The target is a LAGLIDADG homing endonuclease from Mesangiospermae.

Target sequence: MALVIPEELKAKAEVWYGDEKGQERISFFLREVEMPNGLLPVKDIIECGFVEECGFVWVKQKKKVEHKFEKIGRQVSYGTEISAYVEKHKIRKLTGVKVKELLLWVNLAEIYAADPLAERITFKIPSGLSKTFPARHS

Starting minibinder sequence: DYSNLSYEDAKFYRELNYEELSAIEDALENGEDISEEDIKELKRMKKIVEKALAEVKRRIEKFEKEQNQ

Structure prediction before any mutation:
């Protein structure tokens, strides 16, 4: 399903174009919410946006990216259109990202940190199942 | 826990849970080279998703009854 951004949100958004600027902005957003910088390994960004009032972000990239987090043994798929609401230590209502679980590609709904240093990151799927991994031990 | 979801968020999670259930059922029906342990875990996941769907459906029904009153 193509990402449809409500016109009200788009009117309030700051928008950036191109891969270099997009990568810089994504890194900035992850740092500002105190999340590890490698969580969104998107490539060839066309556009990204941010609505400060509510924390809504989106990213459009040229092609789907599959990434394996080697130290935790998990494959994650990042679609061409990704959106979420971000806040300190939490990415919620995530769309466009799937994790491979037991031969399945399952939508990832939330990513969050339970500890103040964000040393452990929890991936949560829609049904409520979650798994927690060390963020720095690669 | 869906107890504090808005109507729109509840519909969002219902759709995602249906997708998750469909993927599980397809793997159980059409999967090849699935170990006995994987089958056990897929069935466990299915029960969890079915409970989540029931809960979110009750949440949505409550909103829709309030809209009709």
């Amino acid at each position: 399903m193509a990402l449809v951004i409500p016109e009200e949100l788009k009117a309030k958004a700051e928008v950036w174009y191109g891969d270099e600027k997009g990568q810089e902005r994504i890194s900035f957003f992850l740092r500002e919410v105190e999340m590890p910088n490698g969580l969104l390994p998107v490539k060839d960004i066309i556009e990204c946006g941010f609505v400060e009032e509510c924390g809504f972000v989106w990213v459009k990239q040229k092609k789907k990216v599959e990434h394996k987090f080697e130290k935790i043994g998990r494959q994650v798929s990042y679609g061409t259109e990704i959106s979420a609401y971000v806040e300190k230590h939490k990415i919620r209502k995530l769309t466009g990202v799937k994790v491979k679980e037991l031969l399945l590609w399952v939508n990832l709904a939330e990513i969050y940190a339970a500890d103040p240093l964000a040393e452990r990151i929890t991936f949560k799927i829609p049904s409520g199942l979650s798994k927690t991994f060390p963020a720095r031990h690669s | 826990d869906y107890s504090n979801l808005s109507y729109e968020d509840a519909k969002f999670y219902r759709e995602l849970n249906y997708e998750e259930l469909s993927a599980i059922e397809d793997a159980l029906e059409n999967g090849e080279d699935i170990s006995e342990e994987d089958i056990k875990e897929l069935k466990r996941m299915k029960k969890i998703v079915e409970k989540a769907l029931a809960e979110v459906k009750r949440r949505i029904e409550k909103f829709e009854k309030e809209q009709n009153q």

All structures and outcomes here are computed predictions, and none comes from a binding measurement.

## Variant 1: L42->P

The binder mutation L42->P, in helix 2, scores far below the starting design, which remains the baseline. The leucine rests against target L104, whereas the proline variant cannot be placed on the target with confidence. Proline lacks a backbone amide hydrogen, so it probably disrupts the helix as well as removing a hydrophobic contact.

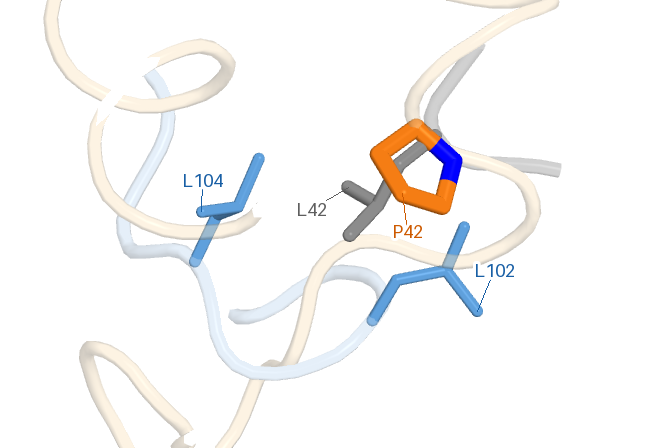
L42->P laid onto the baseline pose, with the old side chain gray, the new one orange, and target L102 and L104 blue. Dashes in these pictures mark polar contacts in a single prediction; the discussion ignores those that don't recur across predictions.

## Variant 2: I34->V

With I34->V, in the loop between the binder's helices, predicted affinity is about the same. Both side chains only graze target L103, so one carbon fewer seems to matter little here. The baseline stays.

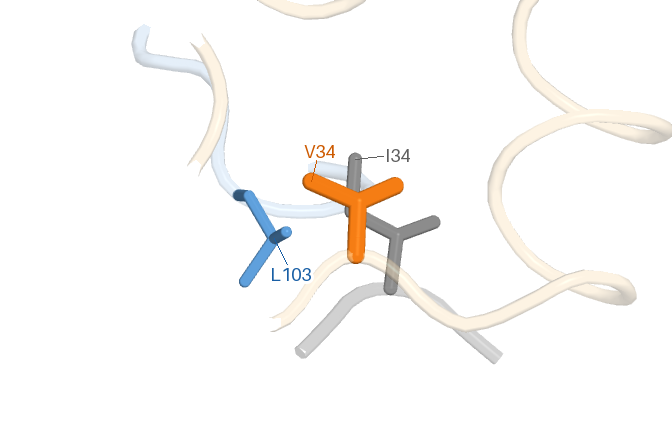
Binder I34->V beside target L103.

## Variant 3: E41->S

E41->S in helix 2 comes out level with the baseline and is not kept. Serine retains the contact with target L102. Elsewhere, binder D9 gains a salt bridge to target R92 and binder M45 meets target V106, while binder E20 loses its hydrogen bonds to target S127. These shifts may offset one another, or each may count for little.

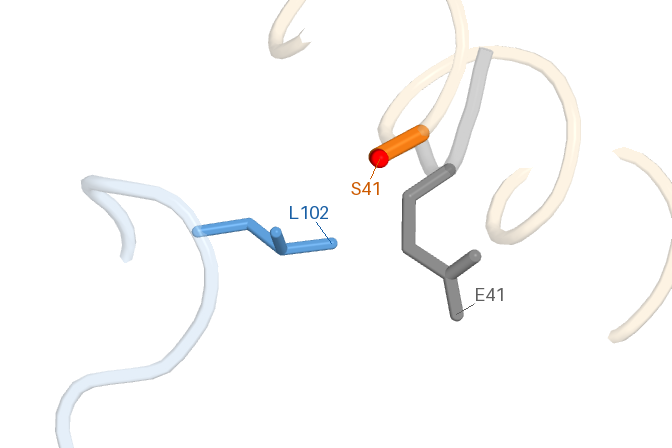
Binder E41->S with target L102.

## Variant 4: F12->E

The modelled interaction is essentially unchanged by F12->E in helix 1, so the baseline stands. The ring lies against target K93 and T95, while glutamate only brushes T95. Among other shifts, binder E19 gains a salt bridge to target K98, which may help make up for the lost packing.

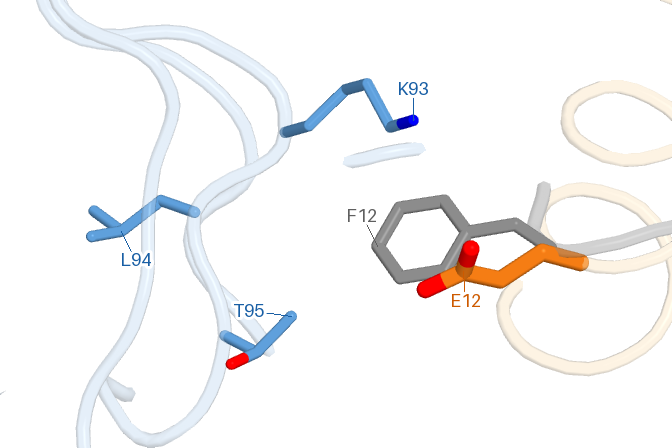
Binder F12->E near target K93, L94 and T95.

## Variant 5: N17->R/E19->F

The helix 1 pair N17->R/E19->F comes out far behind in the prediction and is dropped. In the baseline, N17 hydrogen-bonds to the backbone of target S127, and E19 to target N107. The variant has no reliable placement. Bulkier side chains may not suit these polar sites, but the two effects cannot be separated.

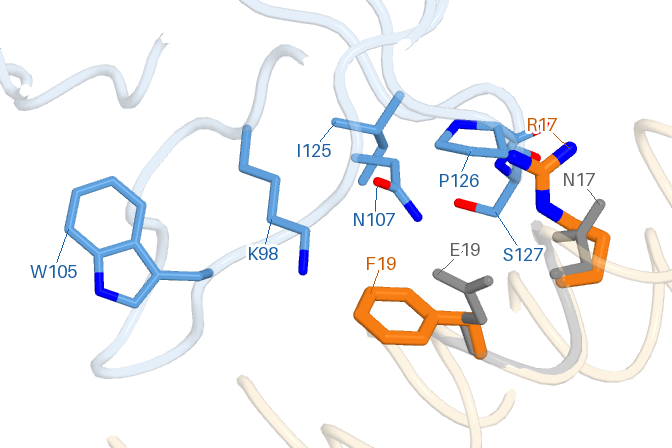
N17->R/E19->F overlaid on the baseline pose, with target residues including N107, P126 and S127.

## Variant 6: Y13->K

Predicted affinity is lower with Y13->K in helix 1, so tyrosine stays. Its ring sits against target A109 and P126, and it hydrogen-bonds to target E110. Lysine could in principle pair with that glutamate, yet the variant's position on the target is uncertain. A flexible charged chain is apparently a poor substitute for the ring.

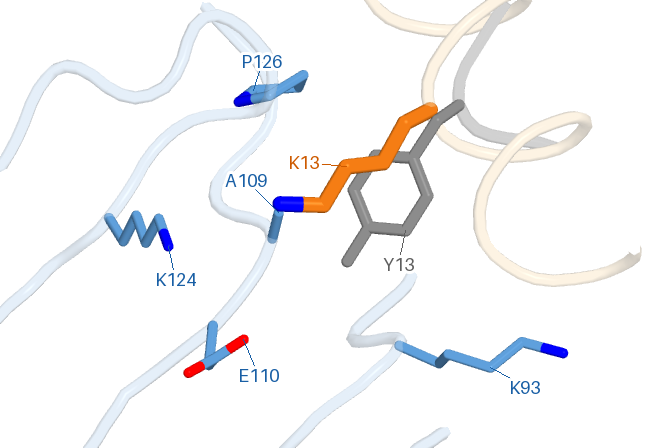
Binder Y13->K among target K93, A109, E110, K124 and P126.

## Variant 7: D9->V/M45->A

D9->V/M45->A, one mutation in each helix, makes the modelled interaction much weaker and is discarded. Baseline D9 forms a salt bridge with target K93, and M45 touches target L102 and L129. No dependable complex emerges for the variant. The lost charge, the shortened hydrophobic side chain, or both could be responsible.

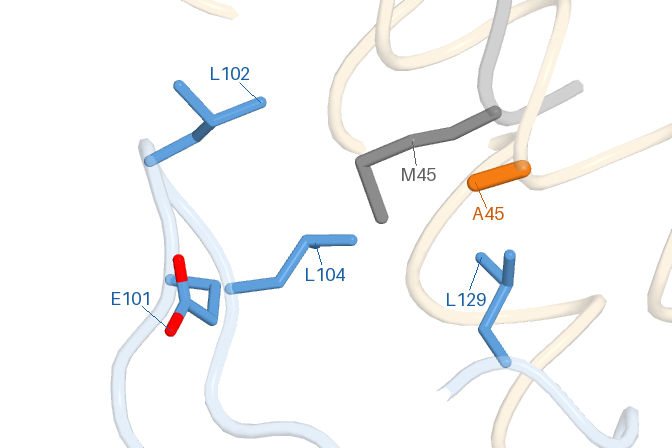
Binder M45->A with target E101, L102, L104 and L129.

## Variant 8: L42->Y

L42->Y scores below the baseline, which keeps its leucine. Tyrosine still meets target L104 and also reaches L103, but binder E20 loses its hydrogen bonds to target S127 and binder V49 loses contact with that serine. The larger ring may shift how the helices sit, so an extra local contact need not help overall.

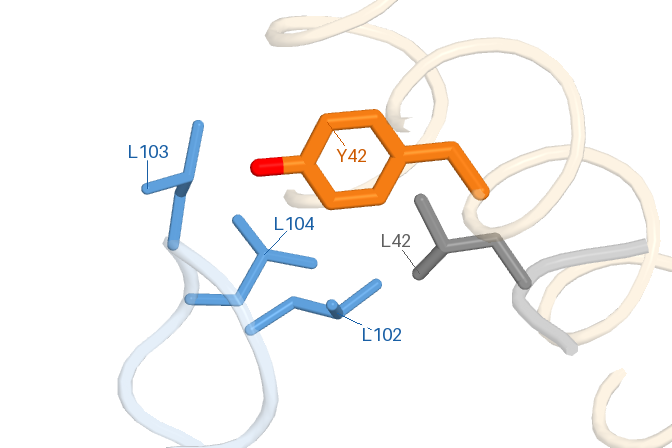
Binder L42->Y beside target L102, L103 and L104.

## Variant 9: Y13->F

Y13->F comes out behind in the prediction and is not adopted. Phenylalanine preserves the packing against target A109 and P126 but cannot hydrogen-bond to target E110. Other contacts shift too, with binder M45 leaving target L102. Since only a hydroxyl is removed, its bond is the likeliest reason tyrosine does better.

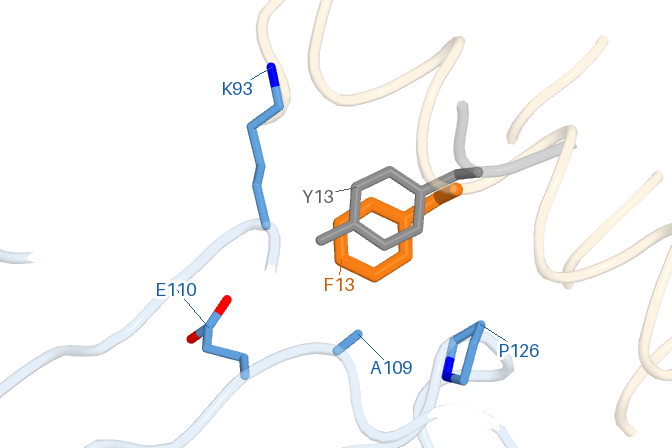
Binder Y13->F with target K93, A109, E110 and P126.

## Variant 10: Y2->F

With Y2->F, in the binder's N-terminal loop, predicted affinity is higher, and this becomes the baseline. Tyrosine's hydrogen bond to the backbone of target P126 gives way to ring packing against target S127. Binder N17 now bonds to the P126 backbone and binder E19 pairs with target K98, although binder E20 and V49 lose their links to S127. Removing the hydroxyl may free the P126 carbonyl for a better-placed partner.

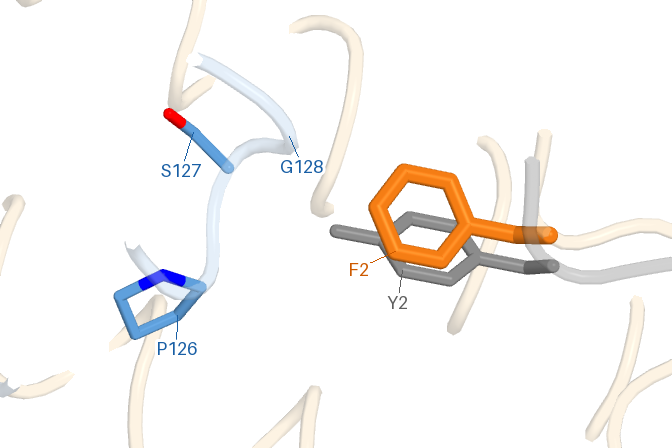
Binder Y2->F near target P126, S127 and G128.

## Variant 11: F12->Y/Y13->Q

The modelled interaction gets far weaker with F12->Y/Y13->Q, and the baseline holds. The original rings cover target K93 and T95 (from F12) and target A109 and P126 (from Y13), while the variant finds no trustworthy pose. Earlier results make the loss of Y13 a plausible cause, though this pair does not isolate it.

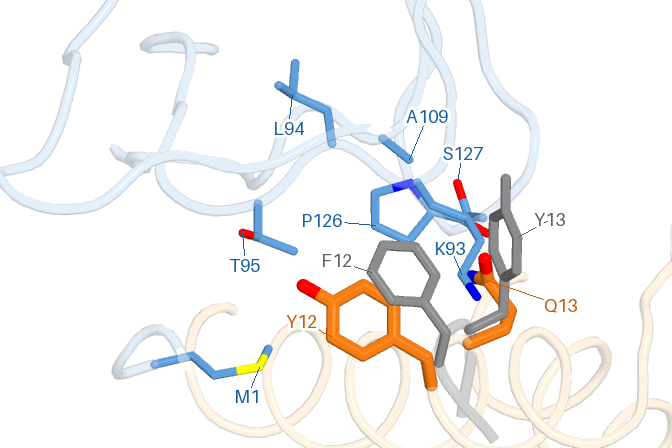
F12->Y/Y13->Q superposed on the baseline pose, with target residues including K93, T95, A109 and P126.

## Variant 12: Y13->A

Y13->A scores far below the baseline and is set aside. Alanine makes no lasting contact where tyrosine engages target A109, E110 and P126. Binder F2 also loses target S127, and binder F12 loses target K93, suggesting that Y13 helps seat the surrounding interface.

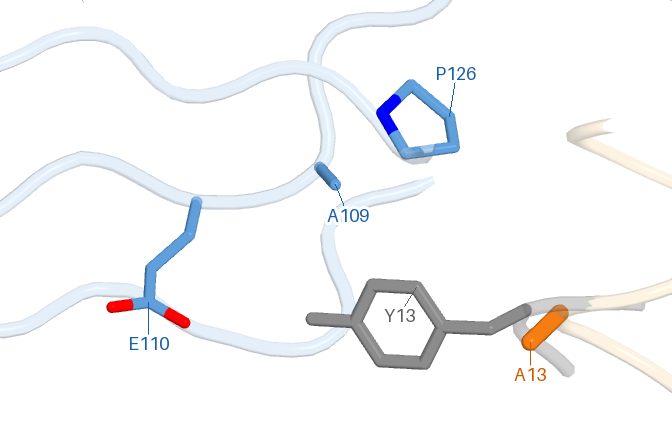
Binder Y13->A opposite target A109, E110 and P126.

## Variant 13: F12->Y/D38->Y

F12->Y/D38->Y comes out ahead in the prediction, and both mutations join the baseline. Y12 keeps the contact with target K93, trades T95 for L94 and hydrogen-bonds to the L94 backbone. In helix 2, where D38 only skims target L102 and L103, Y38 lies against both and bonds to the L102 backbone. Binder L42 also gains contact with L102. A ring should suit these leucines better than a carboxylate, but neither mutation can be credited alone.

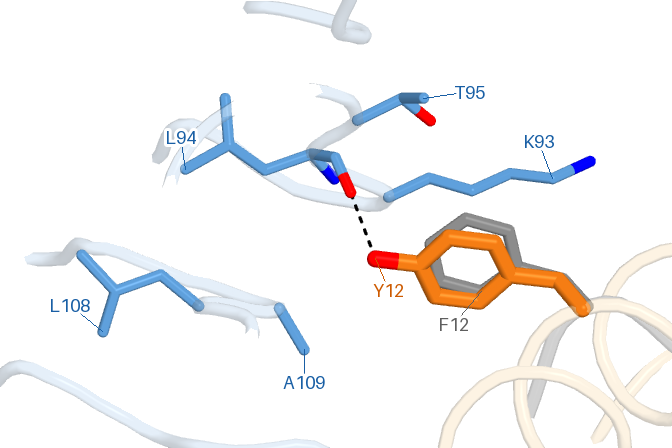
Binder F12->Y with target K93, L94, T95, L108 and A109.

## Variant 14: R59->E

Predicted affinity hardly moves with R59->E, late in helix 2, and the mutation is not kept. Neither residue has a persistent contact with the target, which probably explains why reversing the charge is tolerated.

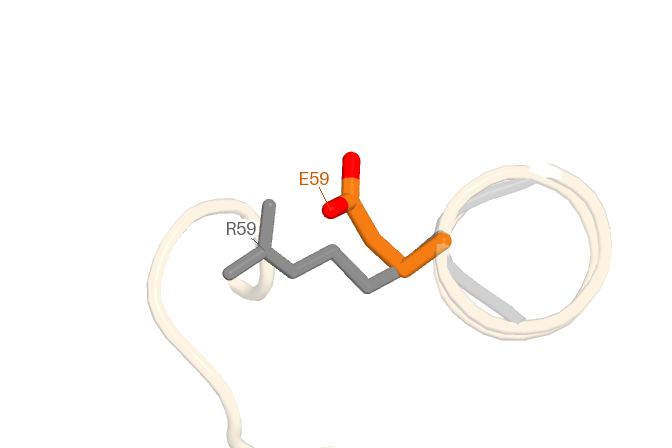
Binder R59->E, with no target residue near enough to draw.

## Variant 15: E20->D

E20->D in helix 1 makes the modelled interaction stronger and is carried forward. Baseline E20 only rests against target V106. Aspartate keeps that contact and adds hydrogen bonds to the backbone and side chain of target N107. The backbone of binder L16 also bonds to N107, and binder I24 and A27 settle against target L104, while binder Y13 loses target A109 and binder M45 loses target V106. The shorter side chain plausibly lets the helix sit closer to this strand.

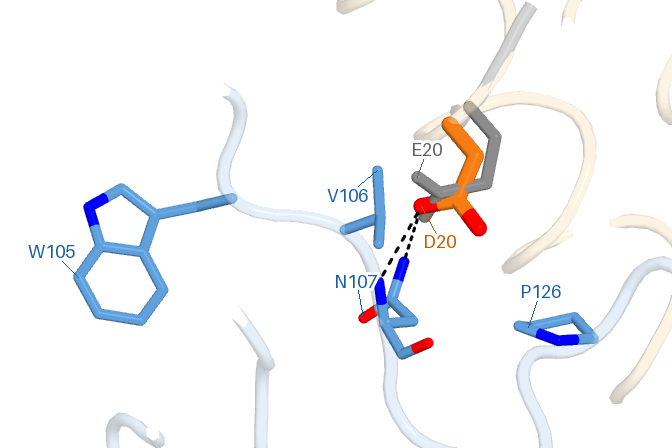
Binder E20->D with target W105, V106, N107 and P126.

## Variant 16: D9->Y/N17->T

For D9->Y/N17->T, predicted affinity is much lower, so the baseline is unchanged. Y9 still touches target K93 but cannot form the salt bridge. T17 scarcely reaches target P126 and S127, whose backbones N17 hydrogen-bonds. Either loss of polar contact could account for the drop.

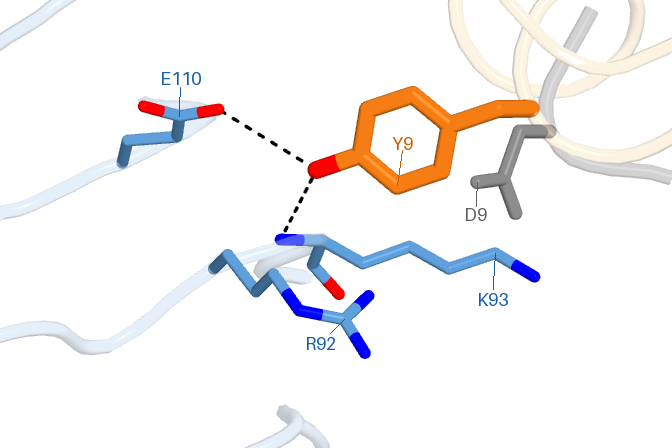
Binder D9->Y near target R92, K93 and E110.

## Variant 17: M45->F

M45->F scores about level with the baseline, and methionine stays. Where M45 contacts only target L102, the ring also reaches target V106, I125 and L129, though binder A27 loses target L104. The contacts do not clearly explain why this broader packing brings no gain.

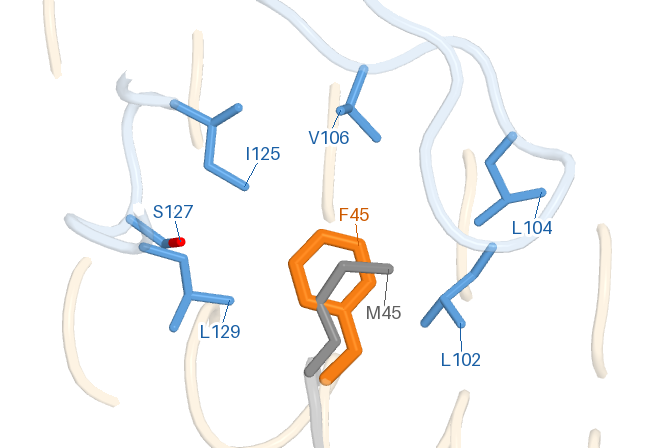
Binder M45->F among target residues including L102, V106, I125 and L129.

## Variant 18: Y13->P/L16->M

Y13->P/L16->M comes out far behind in the prediction and is rejected. In the baseline, Y13 bonds to target E110, L16 lies against target N107, and both touch target P126. The variant cannot be positioned reliably. Proline removes the tyrosine and probably distorts helix 1, while the effect of L16->M alone is unknown.

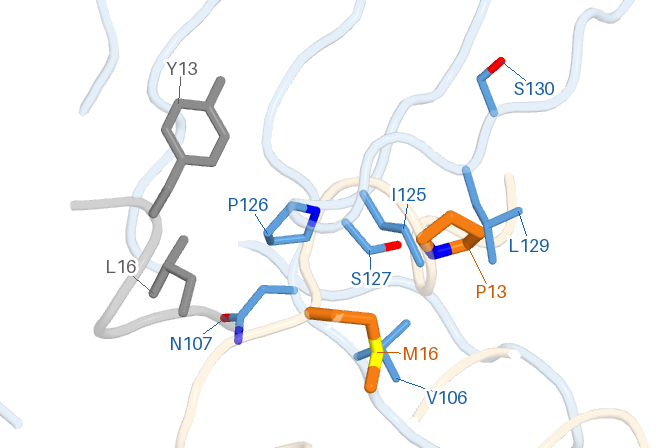
Y13->P/L16->M laid onto the baseline pose, with target residues including V106, N107, P126 and S127.

## Final design

The best design carries Y2->F/F12->Y/E20->D/D38->Y. Its predicted affinity is far higher than that of the start, and its interface is modelled with confidence.

Final sequence: DFSNLSYEDAKYYRELNYEDLSAIEDALENGEDISEEYIKELKRMKKIVEKALAEVKRRIEKFEKEQNQ

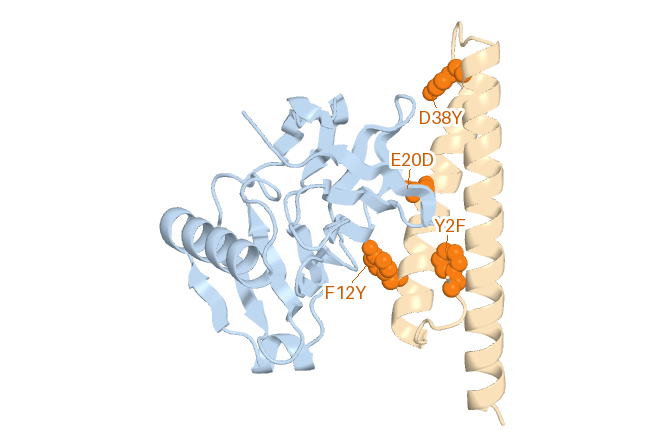
The final complex, with the target pale blue, the binder pale orange, and side chains that differ from the start as orange spheres.

## What this target wants

Along binder helix 1, the predictions favor well-placed hydrogen bonds, often to the target's backbone. Position 13 is the clearest case, wanting a tyrosine whose ring meets target P126 and whose hydroxyl reaches target E110. At position 20, aspartate is preferred to glutamate for bonding to target N107. Binder D9, Y12 and N17 engage target K93, L94 and P126/S127 respectively, though support for each comes from paired mutations. Position 2 favors phenylalanine, perhaps indirectly, since it is not among the final contacts.

For target L102, L103, L104 and L129, the predictions favor a largely hydrophobic face, supplied by binder I24, A27, Y38, L42, M45 and I48. Position 42 does better with leucine than tyrosine, while position 45 accepts methionine or phenylalanine. The mutations tried at binder positions 34, 41 and 59 make little difference.

The predictions argue against putting proline in the helices, replacing Y13, giving up the polar contacts of helix 1 together, or assuming that more contacts always make a better design.